# Antibody Fv substitutions at a modelled interface with YhbY

The target was the ribosome assembly RNA-binding protein YhbY.

Target sequence: MSLSQAQKKAFRSIGHHLDPVVTVSENGLSEGVIAELNRALSDHELVKVKLALPERDDRTAMLEELVAASGGELVQKIGKVALLYRHNPKGNPKLSNIKRFEEHHGRR

Starting Fv, numbered sequentially along each chain: VH: QVHLVQSGAEVKKPGASVKVSCKASGYTLTSALMHWVRQAPGQRLEWMGWINTENGVTRYSQKFQDRVTITRDTSASTAYMELSSLRSEDTAVYYCALAKIIQGRFHIDIWGQGTMVTVSS VL: DIVMTQSPDSLAVSLGERATINCKSSQNLLSRSYNKNRLAWYQQKPGQPPKLLFYWASTRASGVPDRFSGSGSGTDFTLTISSLQAEDVAVYYCHQTYFPLSTFGGGTKVEIK

Computed backbone of the complex, before any changes:
């Protein structure tokens, strides 16, 4: 399901405070990187990824690989950092970066 | 050892649709793409698109994006390619094929046997 | 889309002689992330699906005889059969795999002279 612009705006606000949980470098998209990204998305729903690649075209290509491999939706890309979102209705709300933020700020 | 088995040959009239299936057996790859590639008689291979069978993400060739739909049924380990508004120039062998998405290894490694689709009035 | 141009369209080579197939890409296929060219070669015999020969331009797939070699970088690539055998009669395709889209070359038919 595609995110609305309002949802993306809310998620960017949350994502501003997140540290990258996955870094992709010139070593590329390994099975380990894919597994860690999938775990992070399953647990946290909204994750920050660092694309430690110097060239913009390489970062764009790698992001396409990450989206294809994970099924995450791109929320924001600024420089070498991207926010990805994947809903997990069976997830632990205490681990979700969306649900934890909503509980602390009373948003619904 | 993964192998791909496709549905049988089809004969269609112009304007109809065709849906070709591709069943994977021995499929254990976690980050793999199922491609669809066609070949008209005596002509070049022509890429149509792919689906990640695990998560459903698709990408399509610009030429086909308005007429092709690639889907999957994970419980049956099967991918599908549906081509609509058929014309005589869509007469071709349609292949499914697997590629890994790891370490820049996007090459197609395993091919199905092909499905002949004939479009004639 | 990236355009892949193969040459020649067909060639006839005597048994035991060298066959050379060229492939040119409209874009640079070298991936800096992997330091590999995103190009593959396929062999297709009549009535059969294609068979992988090389990926990353020059990395040999399993079971491919030593007489085959892949070379080149960037936009220009070559498949060479050093000593043509009868079983090498086929159509050969280059294939760019610059994610997320892909493109095949037009093919090169190799025949016995």
């Amino acid at each position: 399901m595609s995110l609305s612009q309002a949802q993306k705006k809310a998620f960017r606000s949350i994502g501003h405070h997140l540290d990258p949980v996955v870094t992709v470098s010139e070593n590329g998209l390994s099975e380990g990187v894919i597994a860690e990204l999938n775990r992070a998305l399953s647990d946290h729903e909204l994750v920050k990824v660092k694309l430690a690649l110097p060239e913009r075209d390489d970062r764009t290509a790698m992001l396409e690989e990450l989206v294809a491999a994970s099924g995450g939706e791109l929320v924001q890309k600024i420089g070498k950092v991207a926010l990805l979102y994947r809903h997990n209705p069976k997830g632990n709300p205490k681990l979700s970066n969306i649900k934890r933020f909503e509980e602390h700020h009373g948003r619904r | 050892q993964v192998h791909l088995v496709q549905s049988g040959a089809e004969v269609k009239k112009p304007g109809a649709s065709v849906k070709v299936s591709c069943k994977a057996s021995g499929y254990t790859l976690t980050s793999a793409l199922m491609h669809w590639v066609r070949q008209a008689p005596g002509q070049r291979l022509e890429w149509m698109g792919w689906i990640n069978t695990e998560n459903g993400v698709t990408r399509y060739s610009q030429k086909f994006q308005d007429r092709v739909t690639i889907t999957r049924d994970t419980s049956a380990s099967t991918a599908y390619m549906e081509l609509s508004s058929l014309r005589s120039e869509d007469t071709a062998v349609y292949y499914c094929a697997l590629a890994k998405i790891i370490q820049g290894r996007f090459h197609i490694d395993i091919w199905g046997q092909g499905t002949m689709v004939t479009v004639s009035s | 889309d990236i355009v892949m141009t193969q040459s020649p369209d067909s060639l006839a080579v005597s048994l035991g002689e060298r066959a050379t197939i060229n492939c040119k890409s409209s874009q640079n296929l070298l991936s800096r992330s992997y330091n590999k060219n995103r190009l593959a070669w396929y062999q297709q015999k009549p009535g059969q699906p294609p068979k992988l020969l090389f990926y990353w331009a020059s990395t040999r797939a399993s079971g491919v005889p030593d007489r085959f070699s892949g070379s080149g970088s960037g936009t220009d690539f070559t498949l060479t059969i050093s000593s043509l055998q009868a079983e090498d009669v086929a159509v050969y395709y280059c294939h760019q795999t610059y994610f997320p889209l892909s493109t095949f070359g037009g093919g090169t038919k190799v025949e016995i002279k």

All structures and binding outcomes below were computed, and none was measured.

## The light-chain loops and CDR-H2

Light-chain Y98L replaced a CDR-L3 tyrosine that had no steady target contact. It was predicted to be neutral relative to the template (the best design so far, here the starting Fv), which was retained. Leucine also made no steady contact, although light-chain Arg32 gained a salt bridge with target Asp58.

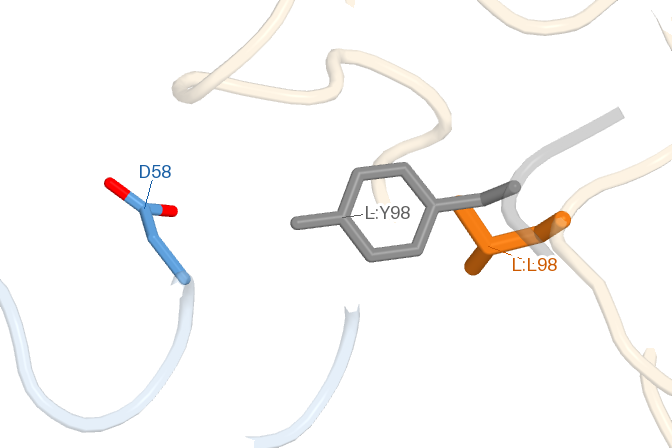
Light-chain Y98L with target Asp58, showing the old side chain in gray, the new one in orange and the target in blue. In every panel, a dashed line is a polar contact in that particular model; some don't hold up in repeat predictions, and the text doesn't count them.

Heavy-chain N55S altered a CDR-H2 asparagine that hydrogen-bonded to the backbone of target Ala68 and Ala69. The variant came out far behind in the prediction and was dropped. The model could not place it reliably, perhaps because serine was too short to keep those bonds or find replacements.

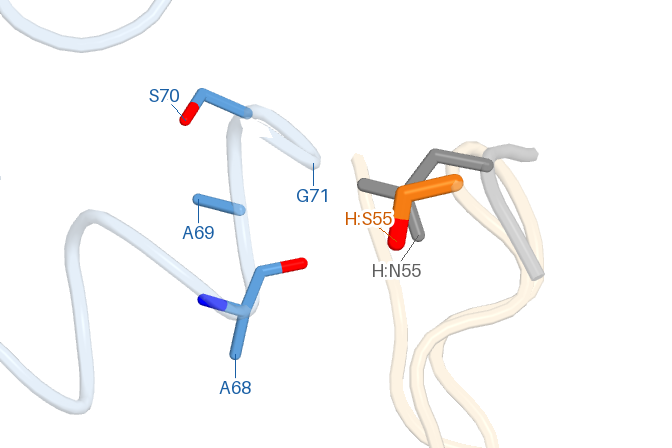
Heavy-chain N55S, overlaid on the template pose, with target Ala68 to Gly71.

Light-chain R32S removed a CDR-L1 arginine that only grazed target Glu55 and Asp58. The prediction was essentially unchanged, and the template stayed. Serine hydrogen-bonded to Asp58, apparently an even trade for a marginal contact.

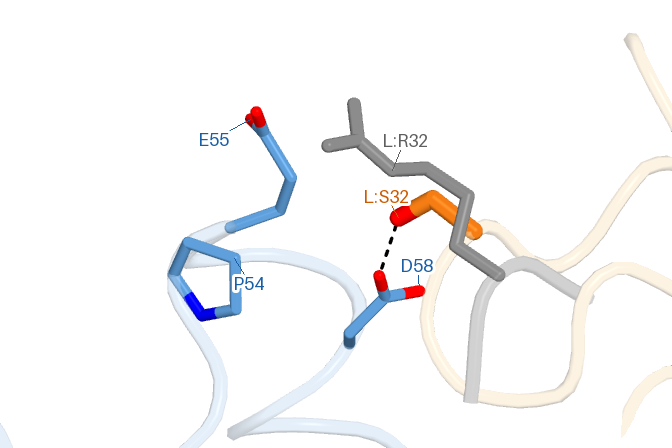
Light-chain R32S with target Pro54, Glu55 and Asp58.

Heavy-chain N52D+R59Y was combined with light-chain S33G. Asn52 had hydrogen-bonded to the backbone of target Ala68, Arg59 had paired with target Glu64, and Ser33 had brushed target Glu26, Leu53, Asp58 and Met62. The combination was predicted to be strongly deleterious and was rejected. No dependable pose emerged. Losing a hydrogen-bond donor and adding net negative charge against an acidic surface were plausible causes, though no substitution was isolated.

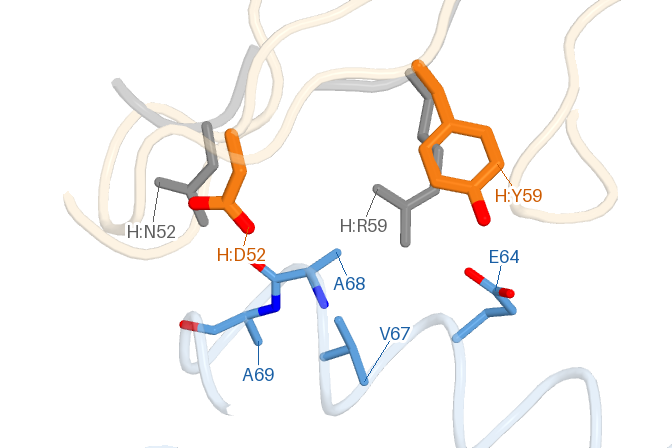
Heavy-chain N52D+R59Y, overlaid on the template pose, with target Glu64, Val67, Ala68 and Ala69.

Light-chain R32I+S33Y changed both of those lightly engaged CDR-L1 residues near target Asp58. By the model, this variant was much less likely to bind, and it was discarded. Its placement was uncertain. Since Arg32 had proved replaceable by serine, crowding by tyrosine was a reasonable suspect, but isoleucine could also have contributed.

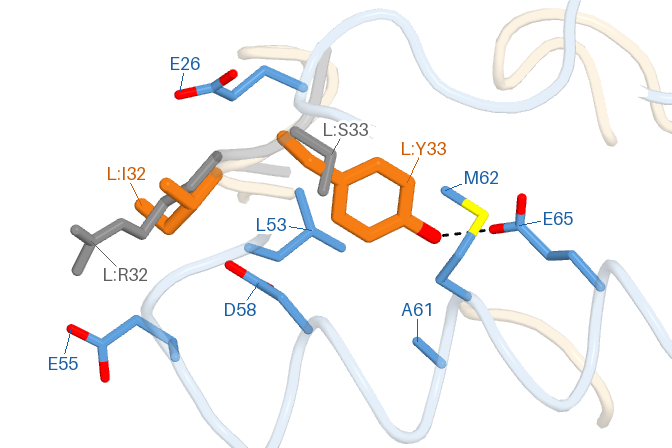
Light-chain R32I+S33Y with target residues including Glu26, Leu53, Asp58 and Met62.

Light-chain F99N+P100K altered CDR-L3, where Phe99 lay against target Glu64, Glu65 and Ala68, and Pro100 against Glu64. The modelled interface deteriorated sharply, so the template stood. No convincing pose remained, suggesting that a positive charge near the glutamates could not make up for lost packing or altered loop shape.

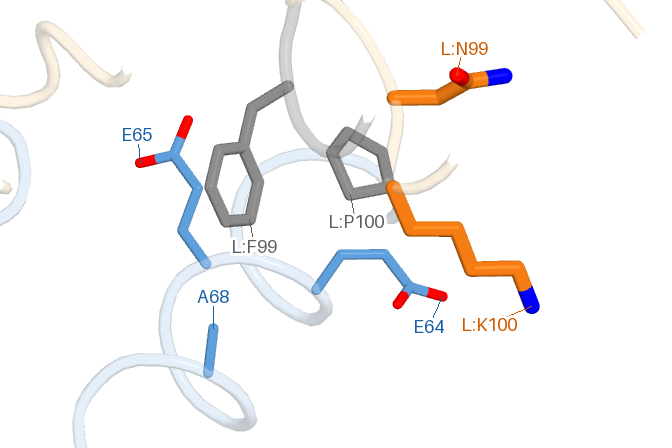
Light-chain F99N+P100K with target Glu64, Glu65 and Ala68.

## CDR-H3 and the adjoining light-chain loops

Heavy-chain R105S shortened a CDR-H3 residue with no stable target contact. It was predicted to be beneficial and became the template. Serine made no stable contact either, but light-chain Ser31 and Ser33 gained hydrogen bonds to target Asp58, while CDR-H3 lost contacts with target Leu29, Glu31 and Ala69. The effect seemed indirect, possibly a resettling of the loops once the bulky arginine was gone.

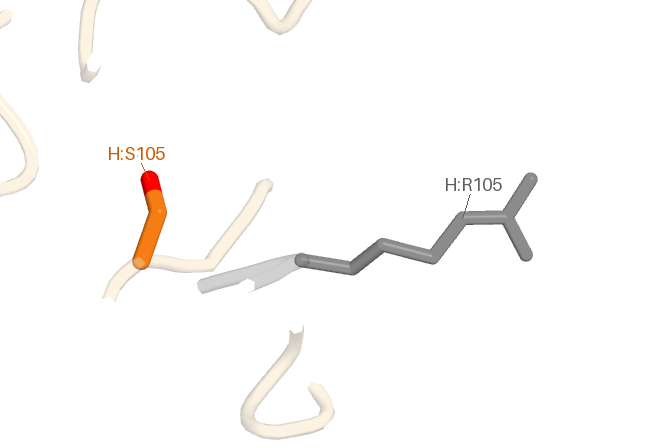
Heavy-chain R105S, with the earlier binder overlaid on the new pose and no target residue near enough to draw.

Light-chain P100S replaced the proline resting on target Glu64. It was expected to hurt binding severely and was not adopted. The model found no reliable pose, so this template may have depended on the proline's packing or rigidity.

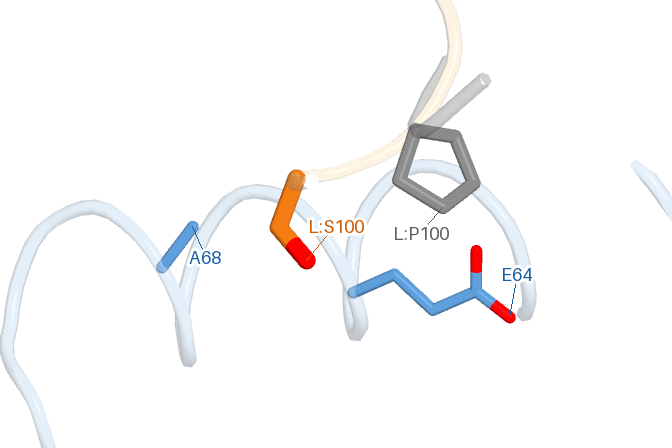
Light-chain P100S with target Glu64 and Ala68.

Light-chain R38K+F99W changed an arginine then salt-bridged to target Asp58 and the phenylalanine covering target Glu64, Glu65 and Ala68. The variant fell far behind in the prediction and was set aside. The pose shifted: lysine paired with Glu65, tryptophan moved to target Thr60 and Ala61, and light-chain Ser31 and Ser33 lost hydrogen bonds to Asp58. Disruption around that aspartate was a likely cost.

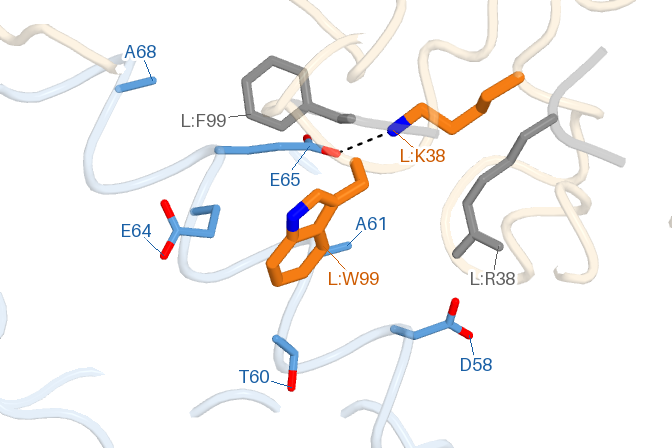
Light-chain R38K+F99W with target Asp58, Thr60, Ala61, Glu64, Glu65 and Ala68.

## CDR-H2 and the centre of the interface

Heavy-chain V57K was paired with light-chain Y34F+F99M. Val57 had touched target Ala68, Tyr34 had packed against target Glu26 and Leu53, and Phe99 against target Glu64, Glu65 and Ala68. The modelled interface improved, and all three were carried forward. Lysine reached target Gly71 and hydrogen-bonded to the Gly72 backbone, phenylalanine lay on target Glu26, Gly28 and Met62, and methionine on Glu65. The longer reach into the glycine loop may have helped, but the contributions could not be separated.

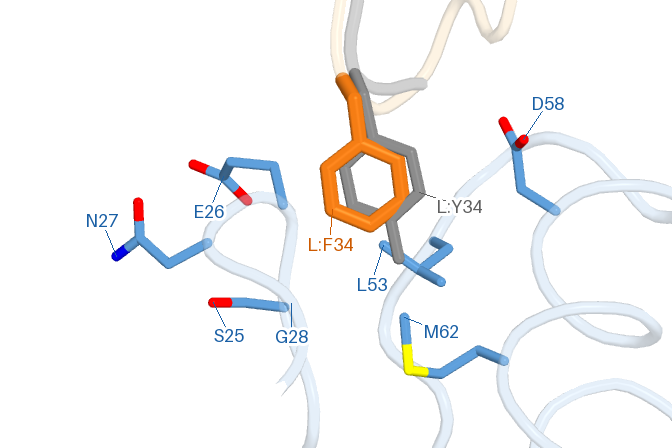
Light-chain Y34F with target residues including Glu26, Gly28, Leu53 and Met62.

Heavy-chain S105R restored arginine where serine now hydrogen-bonded to target Glu65. The reversion was predicted to be deleterious, and serine was kept. Arginine again found no steady partner. The earlier CDR-H3 contacts with target Leu29, Glu31 and Ala69 returned, while heavy-chain Leu33 and Asn52 lost contacts with target Ala68 and Ala69, respectively. Arginine thus appeared to promote a less favorable arrangement.

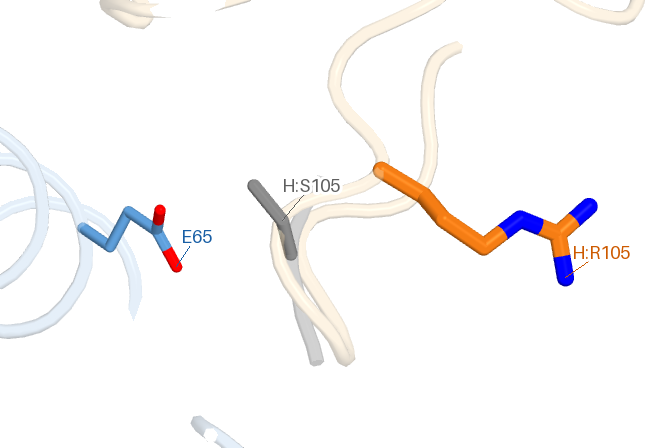
Heavy-chain S105R with target Glu65.

Heavy-chain N55Y was combined with light-chain P100S. Asn55 had hydrogen-bonded to the backbone of target Ala69, and Pro100 had contacted target Glu64. This variant came out ahead in the prediction and became the template. Tyrosine spread across target Asn38, Ser70 and Arg86, serine only skimmed Glu64, and light-chain Arg38 gained a salt bridge with target Glu65. Given the earlier result for P100S alone, either tyrosine's new packing compensated or the intervening substitutions had made proline dispensable.

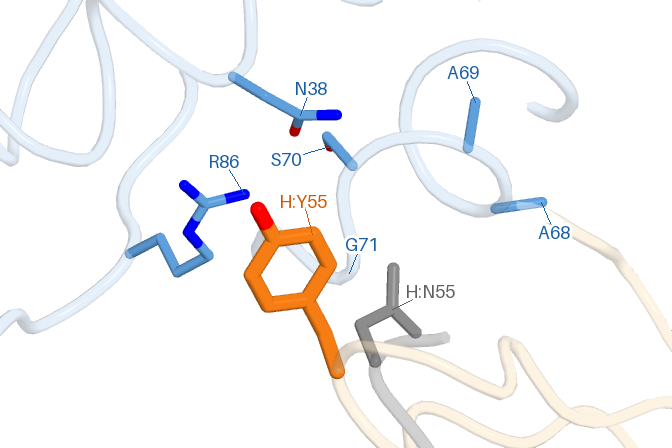
Heavy-chain N55Y with target Asn38, Ala68 to Gly71, and Arg86.

Heavy-chain S105N with light-chain S31G replaced serines that hydrogen-bonded to target Glu65 and Asp58, respectively. The pair was predicted to be highly deleterious and was rejected. Neither new residue held a contact, and light-chain Ser33 also lost side-chain bonding and packing with Asp58. These losses probably outweighed a new salt bridge from heavy-chain Lys57 to target Glu73.

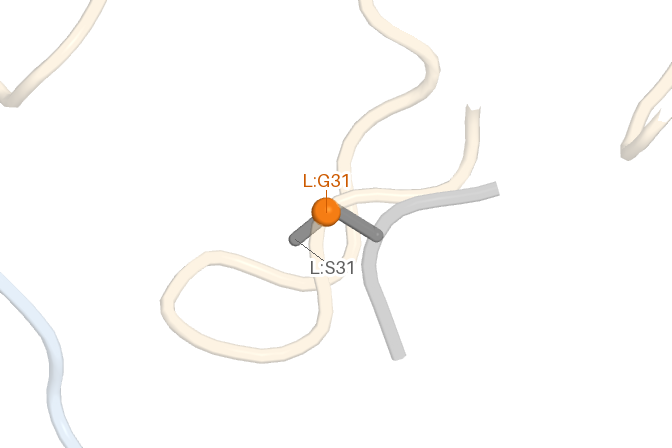
Light-chain S31G, with the earlier binder overlaid on the new pose and no target residue within drawing range.

## CDR-H1, CDR-H3 and their light-chain neighbours

Heavy-chain L33V+F106L reduced two hydrophobic side chains. Leu33 had contacted target Ala68, and Phe106 target Leu29, Glu65 and Ala69. By the model, the variant was more likely to bind, and it became the template. Valine touched both alanines, while leucine kept Leu29 and Glu65 and bonded to Glu65 through its own backbone. Heavy-chain Tyr55 left target Asn38 and Ser70 but gained a hydrogen bond to Arg86. Together, the smaller residues may have allowed a closer fit against the helix.

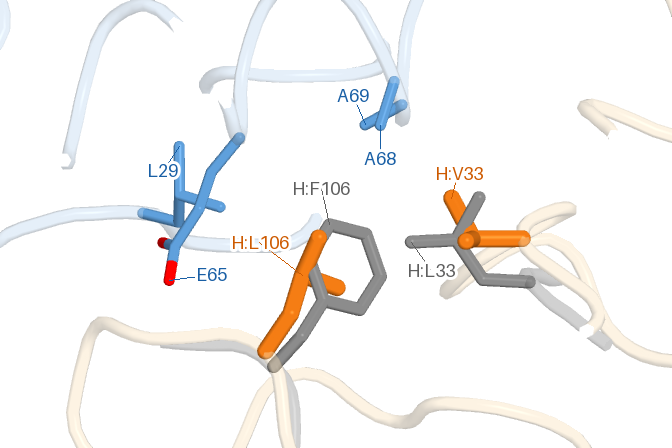
Heavy-chain L33V+F106L with target Leu29, Glu65, Ala68 and Ala69.

Heavy-chain S105F accompanied light-chain S33D. Ser105 had hydrogen-bonded to target Glu65, while Ser33 had bonded to target Asp58 and packed against it and Leu53. The predicted effect was neutral, leaving the template in place. Phenylalanine packed on target Met62 and Glu65. Aspartate bonded to the target Glu55 backbone but sat near the like charges of Glu26, Glu55 and Asp58, and light-chain Arg38 lost its Asp58 salt bridge. Added packing may have offset the poorer electrostatics.

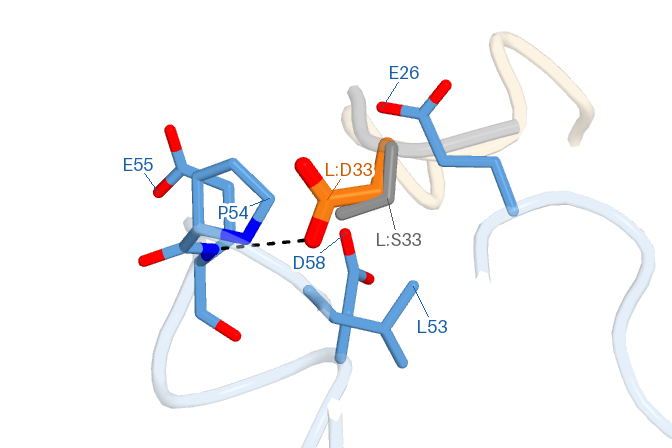
Light-chain S33D with target Glu26, Leu53, Pro54, Glu55 and Asp58.

Heavy-chain I101Y+S105L was joined by light-chain M99Y. Ile101 had rested on target Leu29 and Ser30, Ser105 had bonded to target Glu65, and Met99 had lain along target Glu64 and Glu65. The combination was expected to hurt and was not kept. Tyr101 extended to target Glu31 and Ile34, but Leu105 and Tyr99 hardly reached the target, and the salt bridge from light-chain Arg38 to target Asp58 disappeared. Weaker contact around Glu65 may have outweighed the gains.

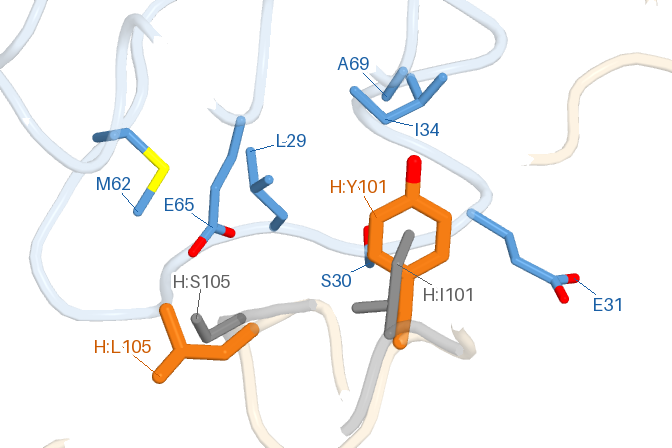
Heavy-chain I101Y+S105L with target residues including Leu29, Ser30, Glu31, Ile34 and Glu65.

## The interface as a whole

The best design carried heavy-chain L33V+N55Y+V57K+R105S+F106L and light-chain Y34F+F99M+P100S. It came out far ahead of the starting Fv in the prediction, with a confidently modelled interface.

Final sequence: VH: QVHLVQSGAEVKKPGASVKVSCKASGYTLTSAVMHWVRQAPGQRLEWMGWINTEYGKTRYSQKFQDRVTITRDTSASTAYMELSSLRSEDTAVYYCALAKIIQGSLHIDIWGQGTMVTVSS VL: DIVMTQSPDSLAVSLGERATINCKSSQNLLSRSFNKNRLAWYQQKPGQPPKLLFYWASTRASGVPDRFSGSGSGTDFTLTISSLQAEDVAVYYCHQTYMSLSTFGGGTKVEIK

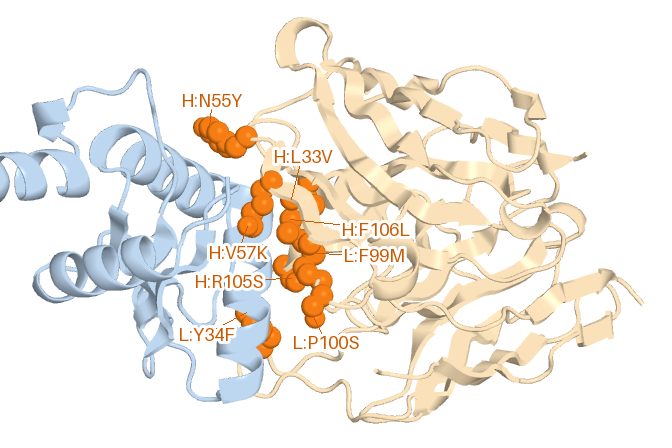
The final complex, with the target in pale blue, the binder in pale orange and the substituted side chains as orange spheres.

On the target's acidic face, the predictions favored well-placed hydrogen-bond donors. Target Asp58 was held by light-chain Ser31, Ser33 and Arg38, target Glu65 by heavy-chain Ser105 and the Leu106 backbone, and target Glu64 by light-chain Ser100. Position 105 also tolerated phenylalanine in one combination.

Moderately sized hydrophobic residues suited the neighbouring surface: heavy-chain Val33 on target Ala68 and Ala69, heavy-chain Ile101 and Leu106 on target Leu29, light-chain Phe34 on target Gly28 and Met62, and light-chain Met99 along target Glu64 and Glu65. At the helix end, the predictions favored heavy-chain Asn52 bonding to the target backbone, with the long side chains of heavy-chain Tyr55 and Lys57 reaching target Arg86 and Glu73.

The clearest substitutions to avoid, by the model, were arginine at heavy-chain 105, serine at heavy-chain 55, and light-chain P100S without the accompanying changes. Variants with tryptophan or tyrosine at light-chain 99, or without the serine bonds to target Asp58, also tended to fare poorly, although that evidence came only from combined substitutions.